Scientist: The target is the HTH-type transcriptional regulator AlsR, the Als operon regulatory protein from Enterobacteriaceae.

Target sequence: MALLERRELDAGIWRMAIEPAVGFTSIRLHESAFMVAVPEDHDLASRDSVPLAALRNEYFVTLPSVHSDWGFLQRVCQQAGFSPMIIREVVEPQTVLAMISMGIGITLMADGYAQMSWPGVVFRPLEERIPADLYIVYDQQQATPALEKTGGGVDGMMSVPDGD

Starting minibinder sequence: SIEYYAKFFRGTDNEDLREAFERLADAIERDASNAEIQKAWEDLNAALRKDAKKHPEGSRQWEELLNAYKFVNGVMNAYFFARQ

Backbone model:
């Protein structure tokens, strides 16, 4: 967001809706929700869905809160009555999932990751819907013709897995 | 690289890990069913997880196994995407 506001980028992709600054437009590219990712031998792996509060005593492996969804997710957990115990912060999402497959902690991730195969990791929906929607944000006055076409026609196109 | 990790798996002292890698490689070479290749991939990851537990978290050996897992998963996800 800061890079777009400083005009260092023409557009950006963000996970949550933002209130547009003057002259900025946001369009939802993909409707999404967070899921819990656990080791396959974890008790939660056998459940059809998981209440967020069931995670209160778990140990988390995450992305850093400053440059990821984890600032938002920590607040959502606090509203559910707990602060997640973060035991590892790593910079790459695939490293998070690799550590979970090795039996180290759990995490919350957008449901798009469940479309890929991560042996040793099981994704389960939460009972609560925690939005992970993707948005494109651009400056309407400085958008290129290609960006305008993308902004107007990207529903269902960008990185969205259509089912089988 | 593919060559680097093939050498890694074939040079390991862990017979279970080496054998799991060779089963996956063989299944891919034979153009086996997606179900057979998926199972071989899952078996390799189970062997990686088991071997990783023998080493302290953060040790060189543990880090090599973590990186091997990430590499294999990247390759296999691309492989199955191309087979759709």
């Amino acid at each position: 967001m800061a890079l777009l506001e400083r005009r260092e980028l023409d557009a950006g992709i963000w996970r949550m809706a933002i209130e547009p600054a003057v002259g900025f437009t946001s369009i939802r590219l993909h409707e999404s929700a967070f899921m819990v990712a656990v080791p396959e031998d974890h008790d939660l792996a056998s459940r059809d869905s998981v209440p967020l509060a069931a995670l209160r005593n778990e140990y988390f492996v995450t992305l850093p809160s400053v440059h990821s969804d984890w600032g938002f997710l920590q607040r959502v957990c606090q509203q559910a009555g707990f602060s997640p115990m973060i035991i590892r912060e790593v910079v790459e999402p695939q490293t998070v999932l690799a550590m979970i497959s090795m039996g180290i902690g759990i995490t919350l991730m957008a449901d798009g990751y469940a479309q890929m195969s991560w042996p040793g990791v099981v994704f389960r929906p939460l009972e609560e819907r925690i939005p992970a929607d993707l948005y494109i944000v651009y400056d309407q006055q400085q958008a290129t013709p290609a960006l305008e076409k993308t902004g107007g026609g990207v529903d269902g196109m960008m990185s969205v897995p259509d089912g089988d | 690289s593919i060559e680097y990790y093939a050498k890694f798996f074939r040079g390991t002292d862990n017979e279970d890990l080496r054998e799991a890698f060779e089963r996956l490689a063989d299944a891919i070479e034979r153009d086996a069913s997606n179900a057979e290749i998926q199972k071989a991939w899952e078996d390799l990851n189970a062997a990686l997880r088991k071997d990783a537990k023998k080493h302290p978290e953060g040790s060189r050996q543990w880090e090599e196994l973590l990186n091997a897992y990430k590499f294999v998963n990247g390759v296999m996800n691309a492989y199955f995407f191309a087979r759709q």

All the structures and effects we discuss are model predictions, untested by experiment.

The first mutant carries R49M and N73D. What do the original binder residues touch, and what happens?

Colleague: Arg49, in helix 3, forms a salt bridge with target Asp41, hydrogen bonds to the Ser101 backbone and touches Met102. Binder Asn73, in helix 4, rests against target Trp118. Predicted affinity is far lower, and no reliable binding arrangement emerges. Losing the salt bridge or placing a charge beside tryptophan could be responsible. The starting design remains our template.

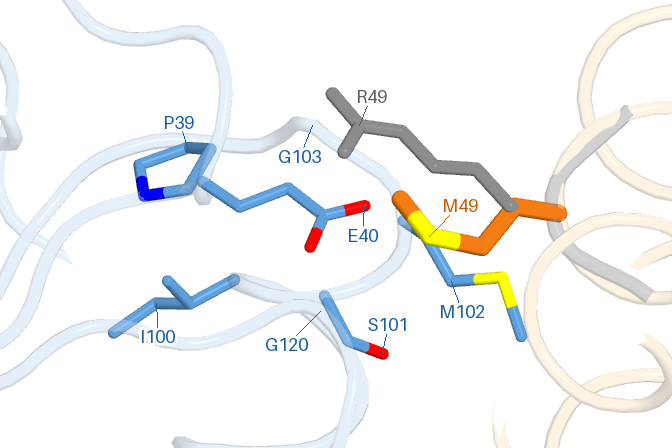
R49M laid onto the template's pose, with the old side chain gray, the new one orange, and target residues including Glu40, Ser101 and Met102 blue. Each close-up shows one of several predicted models, with close polar atoms joined by dashes; some don't hold up in repeat predictions, and the text doesn't count them.

Scientist: What about K70T with N77T, both in helix 4?

Colleague: Lys70 pairs with target Glu92, hydrogen bonds to Thr95 and touches Ala98. Binder Asn77 meets target Met116 and bonds to the Ser117 backbone. This pair gives much lower predicted affinity and no dependable pose. Threonine may be too short for either job.

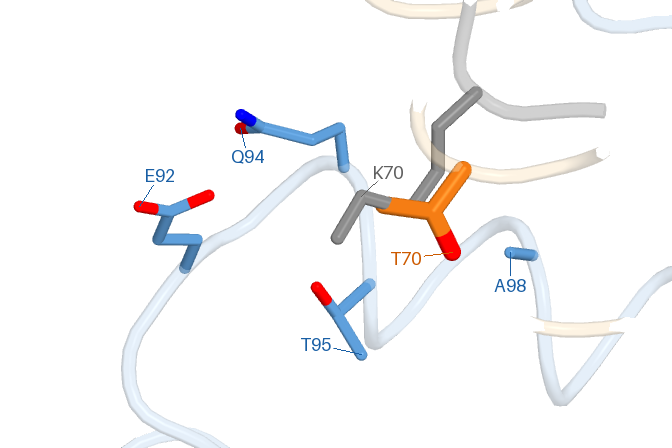
K70T beside target Glu92, Gln94, Thr95 and Ala98.

Scientist: And L65F, in the same helix?

Colleague: Leu65 only grazes target Met102. With phenylalanine, predicted affinity is far higher, and this mutant becomes the template. The ring lies against target Ala98 and Met102, probably filling hydrophobic space that leucine leaves open. Binder Arg49 also switches its salt bridge from target Asp41 to Glu40.

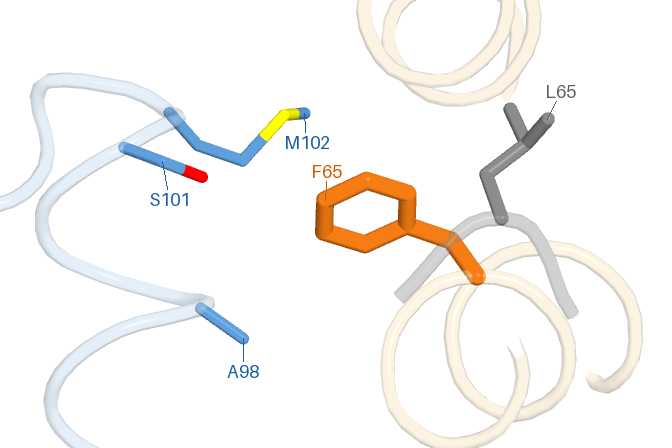
L65F with target Ala98, Ser101 and Met102.

Scientist: How does F8L with G74I compare?

Colleague: Neither Phe8 in helix 1 nor Gly74 in helix 4 consistently touches the target. Predicted affinity comes out lower. Leu8 still makes no steady contact, and Ile74 just brushes target Gln94 and Trp118, so the contacts don't explain the loss.

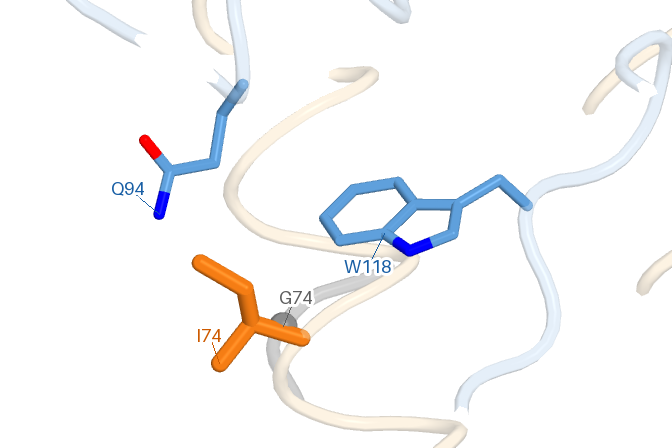
G74I near target Gln94 and Trp118.

Scientist: What does W41Y do?

Colleague: Trp41, in helix 3, lies against target Ser117 and Pro119. The mutation lowers predicted affinity. Tyrosine keeps both contacts and adds a hydrogen bond to the Ser117 backbone, but binder Arg49, Trp62 and Leu66 lose contact with target Met102, Ile104 and Met99, respectively. That lost packing may outweigh the new bond.

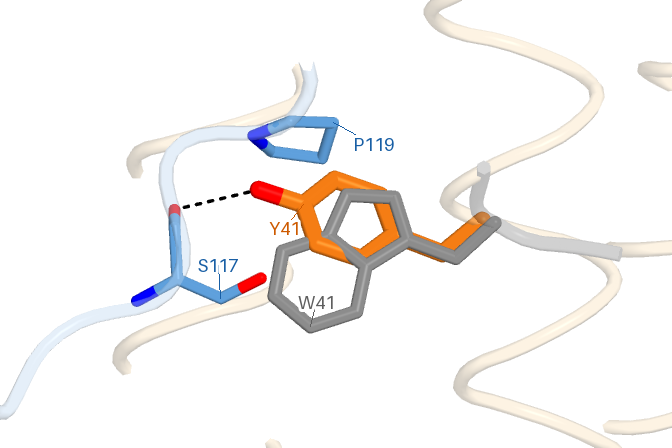
W41Y beside target Ser117 and Pro119.

Scientist: And R49P?

Colleague: In this template, Arg49 pairs with target Glu40 and leans on Ser101 and Met102. Predicted affinity is far lower. Proline makes no lasting target contact, and binder Trp41 and Asn45 both lose target Pro119. Lacking a backbone amide hydrogen, proline probably distorts helix 3 as well as removing the salt bridge.

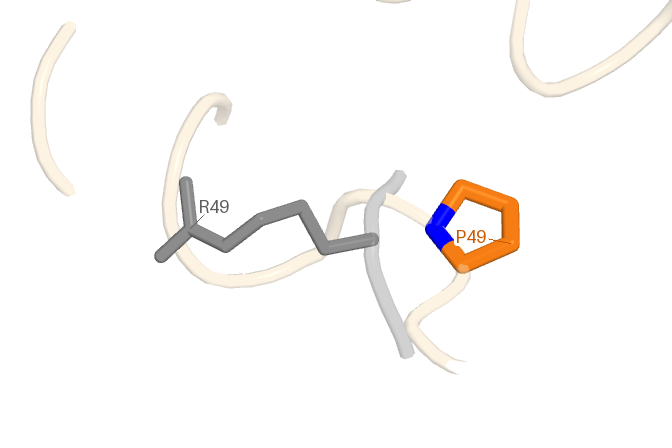
R49P, with the old binder laid onto the new pose.

Scientist: What happens with N77R?

Colleague: Asn77 touches target Met116 and hydrogen bonds to the Ser117 backbone. Arginine leaves predicted affinity much lower. It reaches target Met116 and Trp118 but loses the backbone bond, suggesting that asparagine's amide has the length and geometry this spot needs.

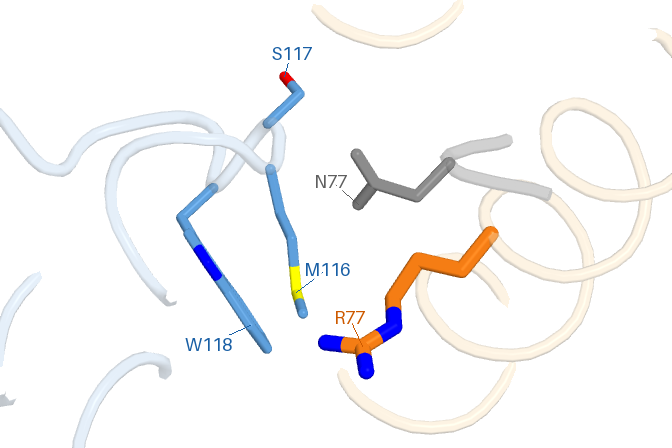
N77R with target Met116, Ser117 and Trp118.

Scientist: How about N45E together with K70Y?

Colleague: Asn45, in helix 3, sits against target Pro119. Binder Lys70 pairs with target Glu92, touches Gln94 and hydrogen bonds to Thr95. The mutant has far lower predicted affinity and cannot be placed with confidence. Tyrosine cannot keep the salt bridge, and glutamate brings charge to a nonpolar ring, so either could contribute.

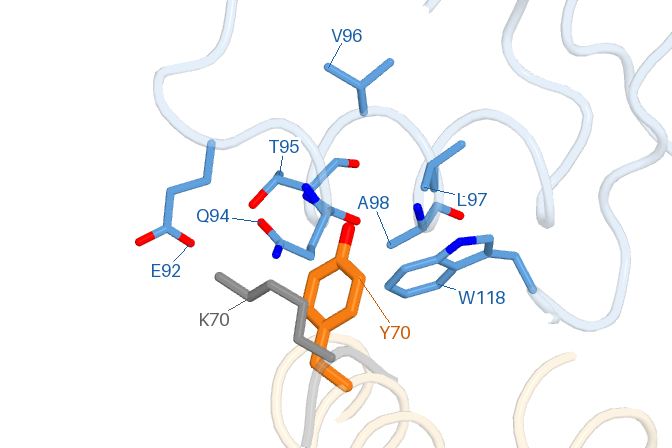
K70Y laid onto the template's pose, near target Glu92, Gln94, Thr95 and Ala98.

Scientist: And A52P?

Colleague: Ala52, late in helix 3, touches target Met102. Predicted affinity is much lower with proline. That contact disappears, and binder Trp41 and Arg49 lose packing too, which would fit a disturbed helix.

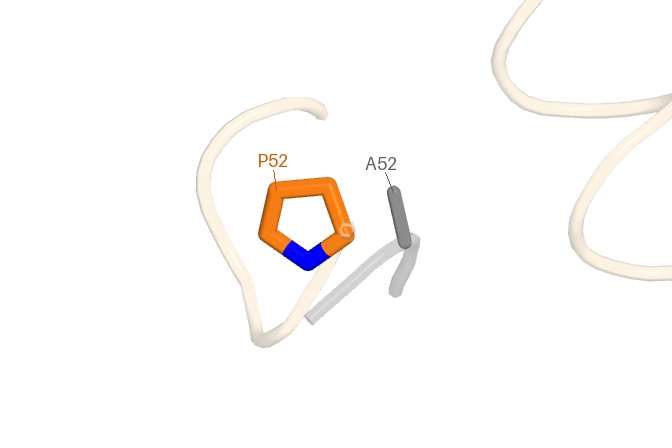
A52P, with the old binder superimposed on the new pose.

Scientist: What comes of R49K with L66R?

Colleague: Arg49 has its salt bridge to target Glu40, while binder Leu66, in helix 4, covers target Ala98 and Met99. Predicted affinity is far lower, with no trustworthy pose. Lysine keeps the charge but has less reach, and Arg66 brings charge to a hydrophobic patch. Their effects can't be separated here.

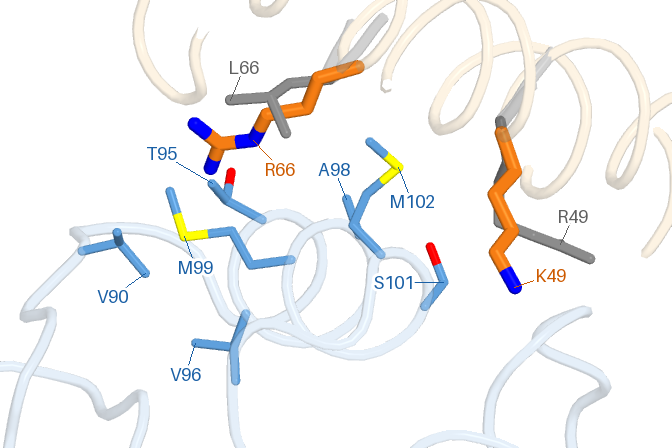
R49K and L66R laid onto the template's pose, near target Ala98, Met99, Ser101 and Met102.

Scientist: What about N73T?

Colleague: Asn73 contacts target Trp118 and Pro119. Threonine gives higher predicted affinity, so it joins Phe65 in the template. It stays against target Trp118, while binder Tyr69 gains packing against target Pro119. Its methyl group plausibly suits the tryptophan ring better than a polar amide does.

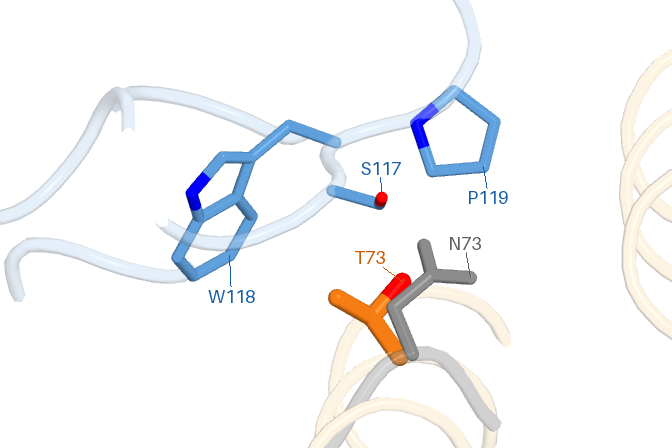
N73T beside target Ser117, Trp118 and Pro119.

Scientist: And E57Y, in the loop between helices 3 and 4?

Colleague: Glu57 forms a salt bridge with target Arg88. This mutant's predicted affinity is lower. Tyrosine hydrogen bonds to Arg88 and touches target Met99 and Ile104, but binder Trp62 loses target Met102 and Ile104 while gaining Met99. The new contacts apparently don't repay the lost charge pair and rearranged packing.

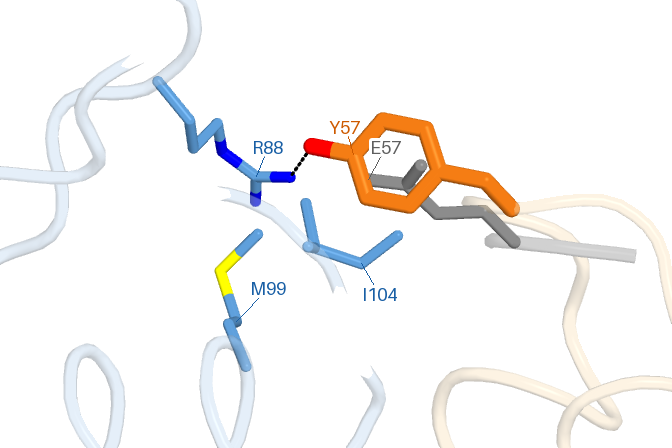
E57Y with target Arg88, Met99 and Ile104.

Scientist: How does R49Q fare?

Colleague: Here Arg49 pairs with target Glu40 and touches Met102. Predicted affinity ends up far lower. Glutamine keeps the Met102 contact and hydrogen bonds to the target's Ser101 backbone, but the salt bridge is gone. Since glutamine is comfortable in helices, the missing positive charge is the likely cause.

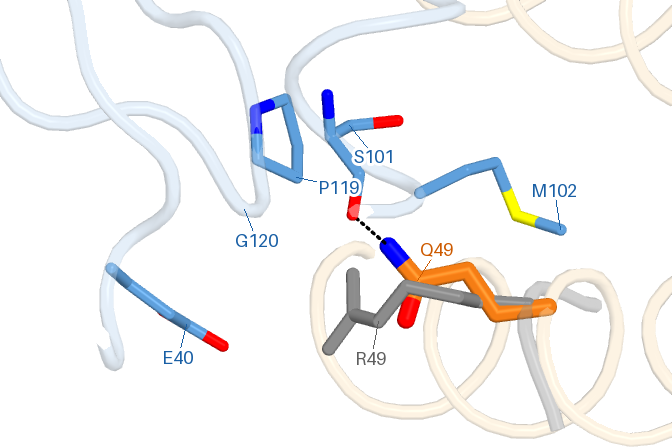
R49Q near target Glu40, Ser101 and Met102.

Scientist: What about W41Y combined with N45I?

Colleague: Trp41 rests on target Ser117 and Pro119, and binder Asn45 also meets that proline. Predicted affinity is higher, and both mutations enter the template. Tyr41 keeps its packing and bonds to the target's Ser117 backbone, Ile45 sits against target Pro119, and binder Arg49 gains a bond to the target's Ser101 backbone. Isoleucine may suit the nonpolar proline ring. However, W41Y alone lowers predicted affinity in a template lacking Thr73, so the difference can't be assigned cleanly to N45I.

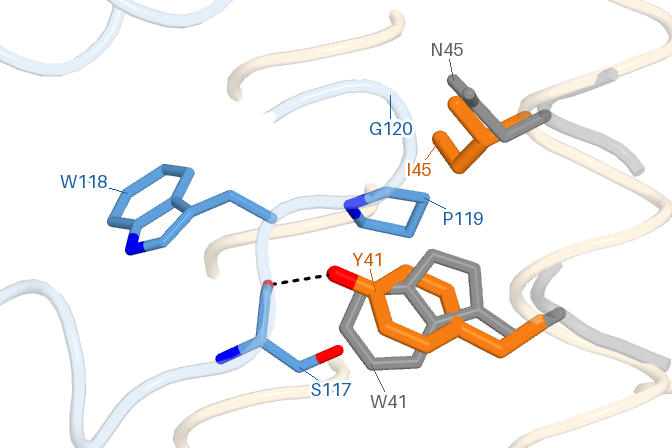
W41Y and N45I with target Ser117, Trp118, Pro119 and Gly120.

Scientist: And Y69V with T73M?

Colleague: Tyr69, in helix 4, nestles among target Leu97, Ala98, Ser101 and Trp118 and hydrogen bonds to the Pro119 backbone. Binder Thr73 touches target Trp118. Predicted affinity is about the same, so the template stays. The binder shifts, with Val69 against target Ala98 and Met102, and Met73 against target Ala98 and Trp118. The longer methionine may make up for some of the missing ring.

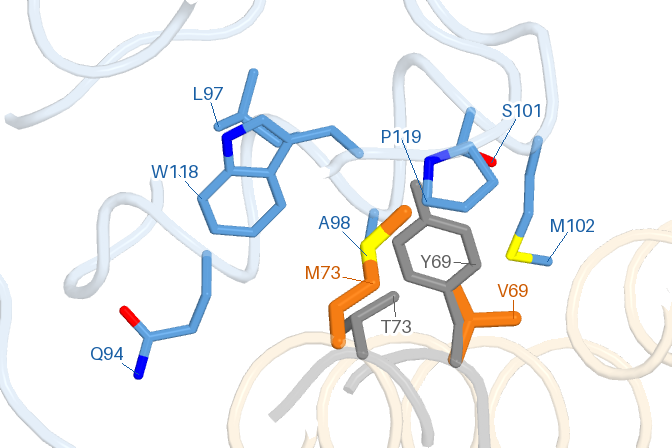
Y69V and T73M near target Leu97, Ala98, Met102 and Trp118.

Scientist: What does Y69K do?

Colleague: It replaces that same tyrosine, with its packing around target Ala98 and Trp118 and its bond to Pro119. Predicted affinity is much lower, and no convincing pose appears. Given that valine is tolerated alongside Met73, the likely problem is a charge in largely nonpolar surroundings.

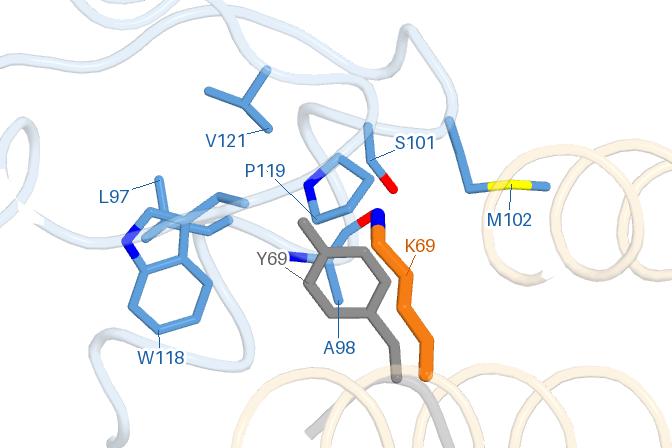
Y69K laid onto the template's pose, near target Leu97, Ala98, Ser101, Trp118 and Pro119.

Scientist: Which design is best overall?

Colleague: The template carrying W41Y, N45I, L65F and N73T, whose predicted affinity is far higher than the starting design's and whose interface is modelled with confidence.

Its sequence: SIEYYAKFFRGTDNEDLREAFERLADAIERDASNAEIQKAYEDLIAALRKDAKKHPEGSRQWEEFLNAYKFVTGVMNAYFFARQ

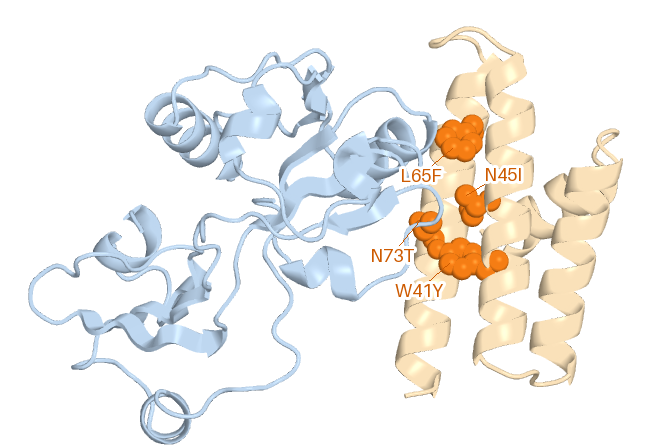
The whole final complex, with the target pale blue, the binder pale orange and side chains that differ from the start as orange spheres.

Scientist: So what does this target want from a binder?

Colleague: The predictions favor hydrophobic cover for the target's Ala98, Met99, Met102 and Ile104, supplied by binder Ala52, Trp62, Leu66 and especially an aromatic Phe65. Along target Ser117 to Pro119, they favor binder Tyr41 together with Ile45, threonine at 73, and asparagine at 77 for its backbone hydrogen bond. Binder position 69 suits tyrosine, although valine with Met73 does about as well.

Around that core, they favor complementary charges: binder Arg49 for target Glu40, binder Glu57 for target Arg88, and probably binder Lys70 for target Glu92, though Lys70 changes only in double mutants. They argue against removing those salt bridges, putting proline at binder position 49 or 52 in helix 3, and bringing charge onto the nonpolar surface, most clearly at position 69.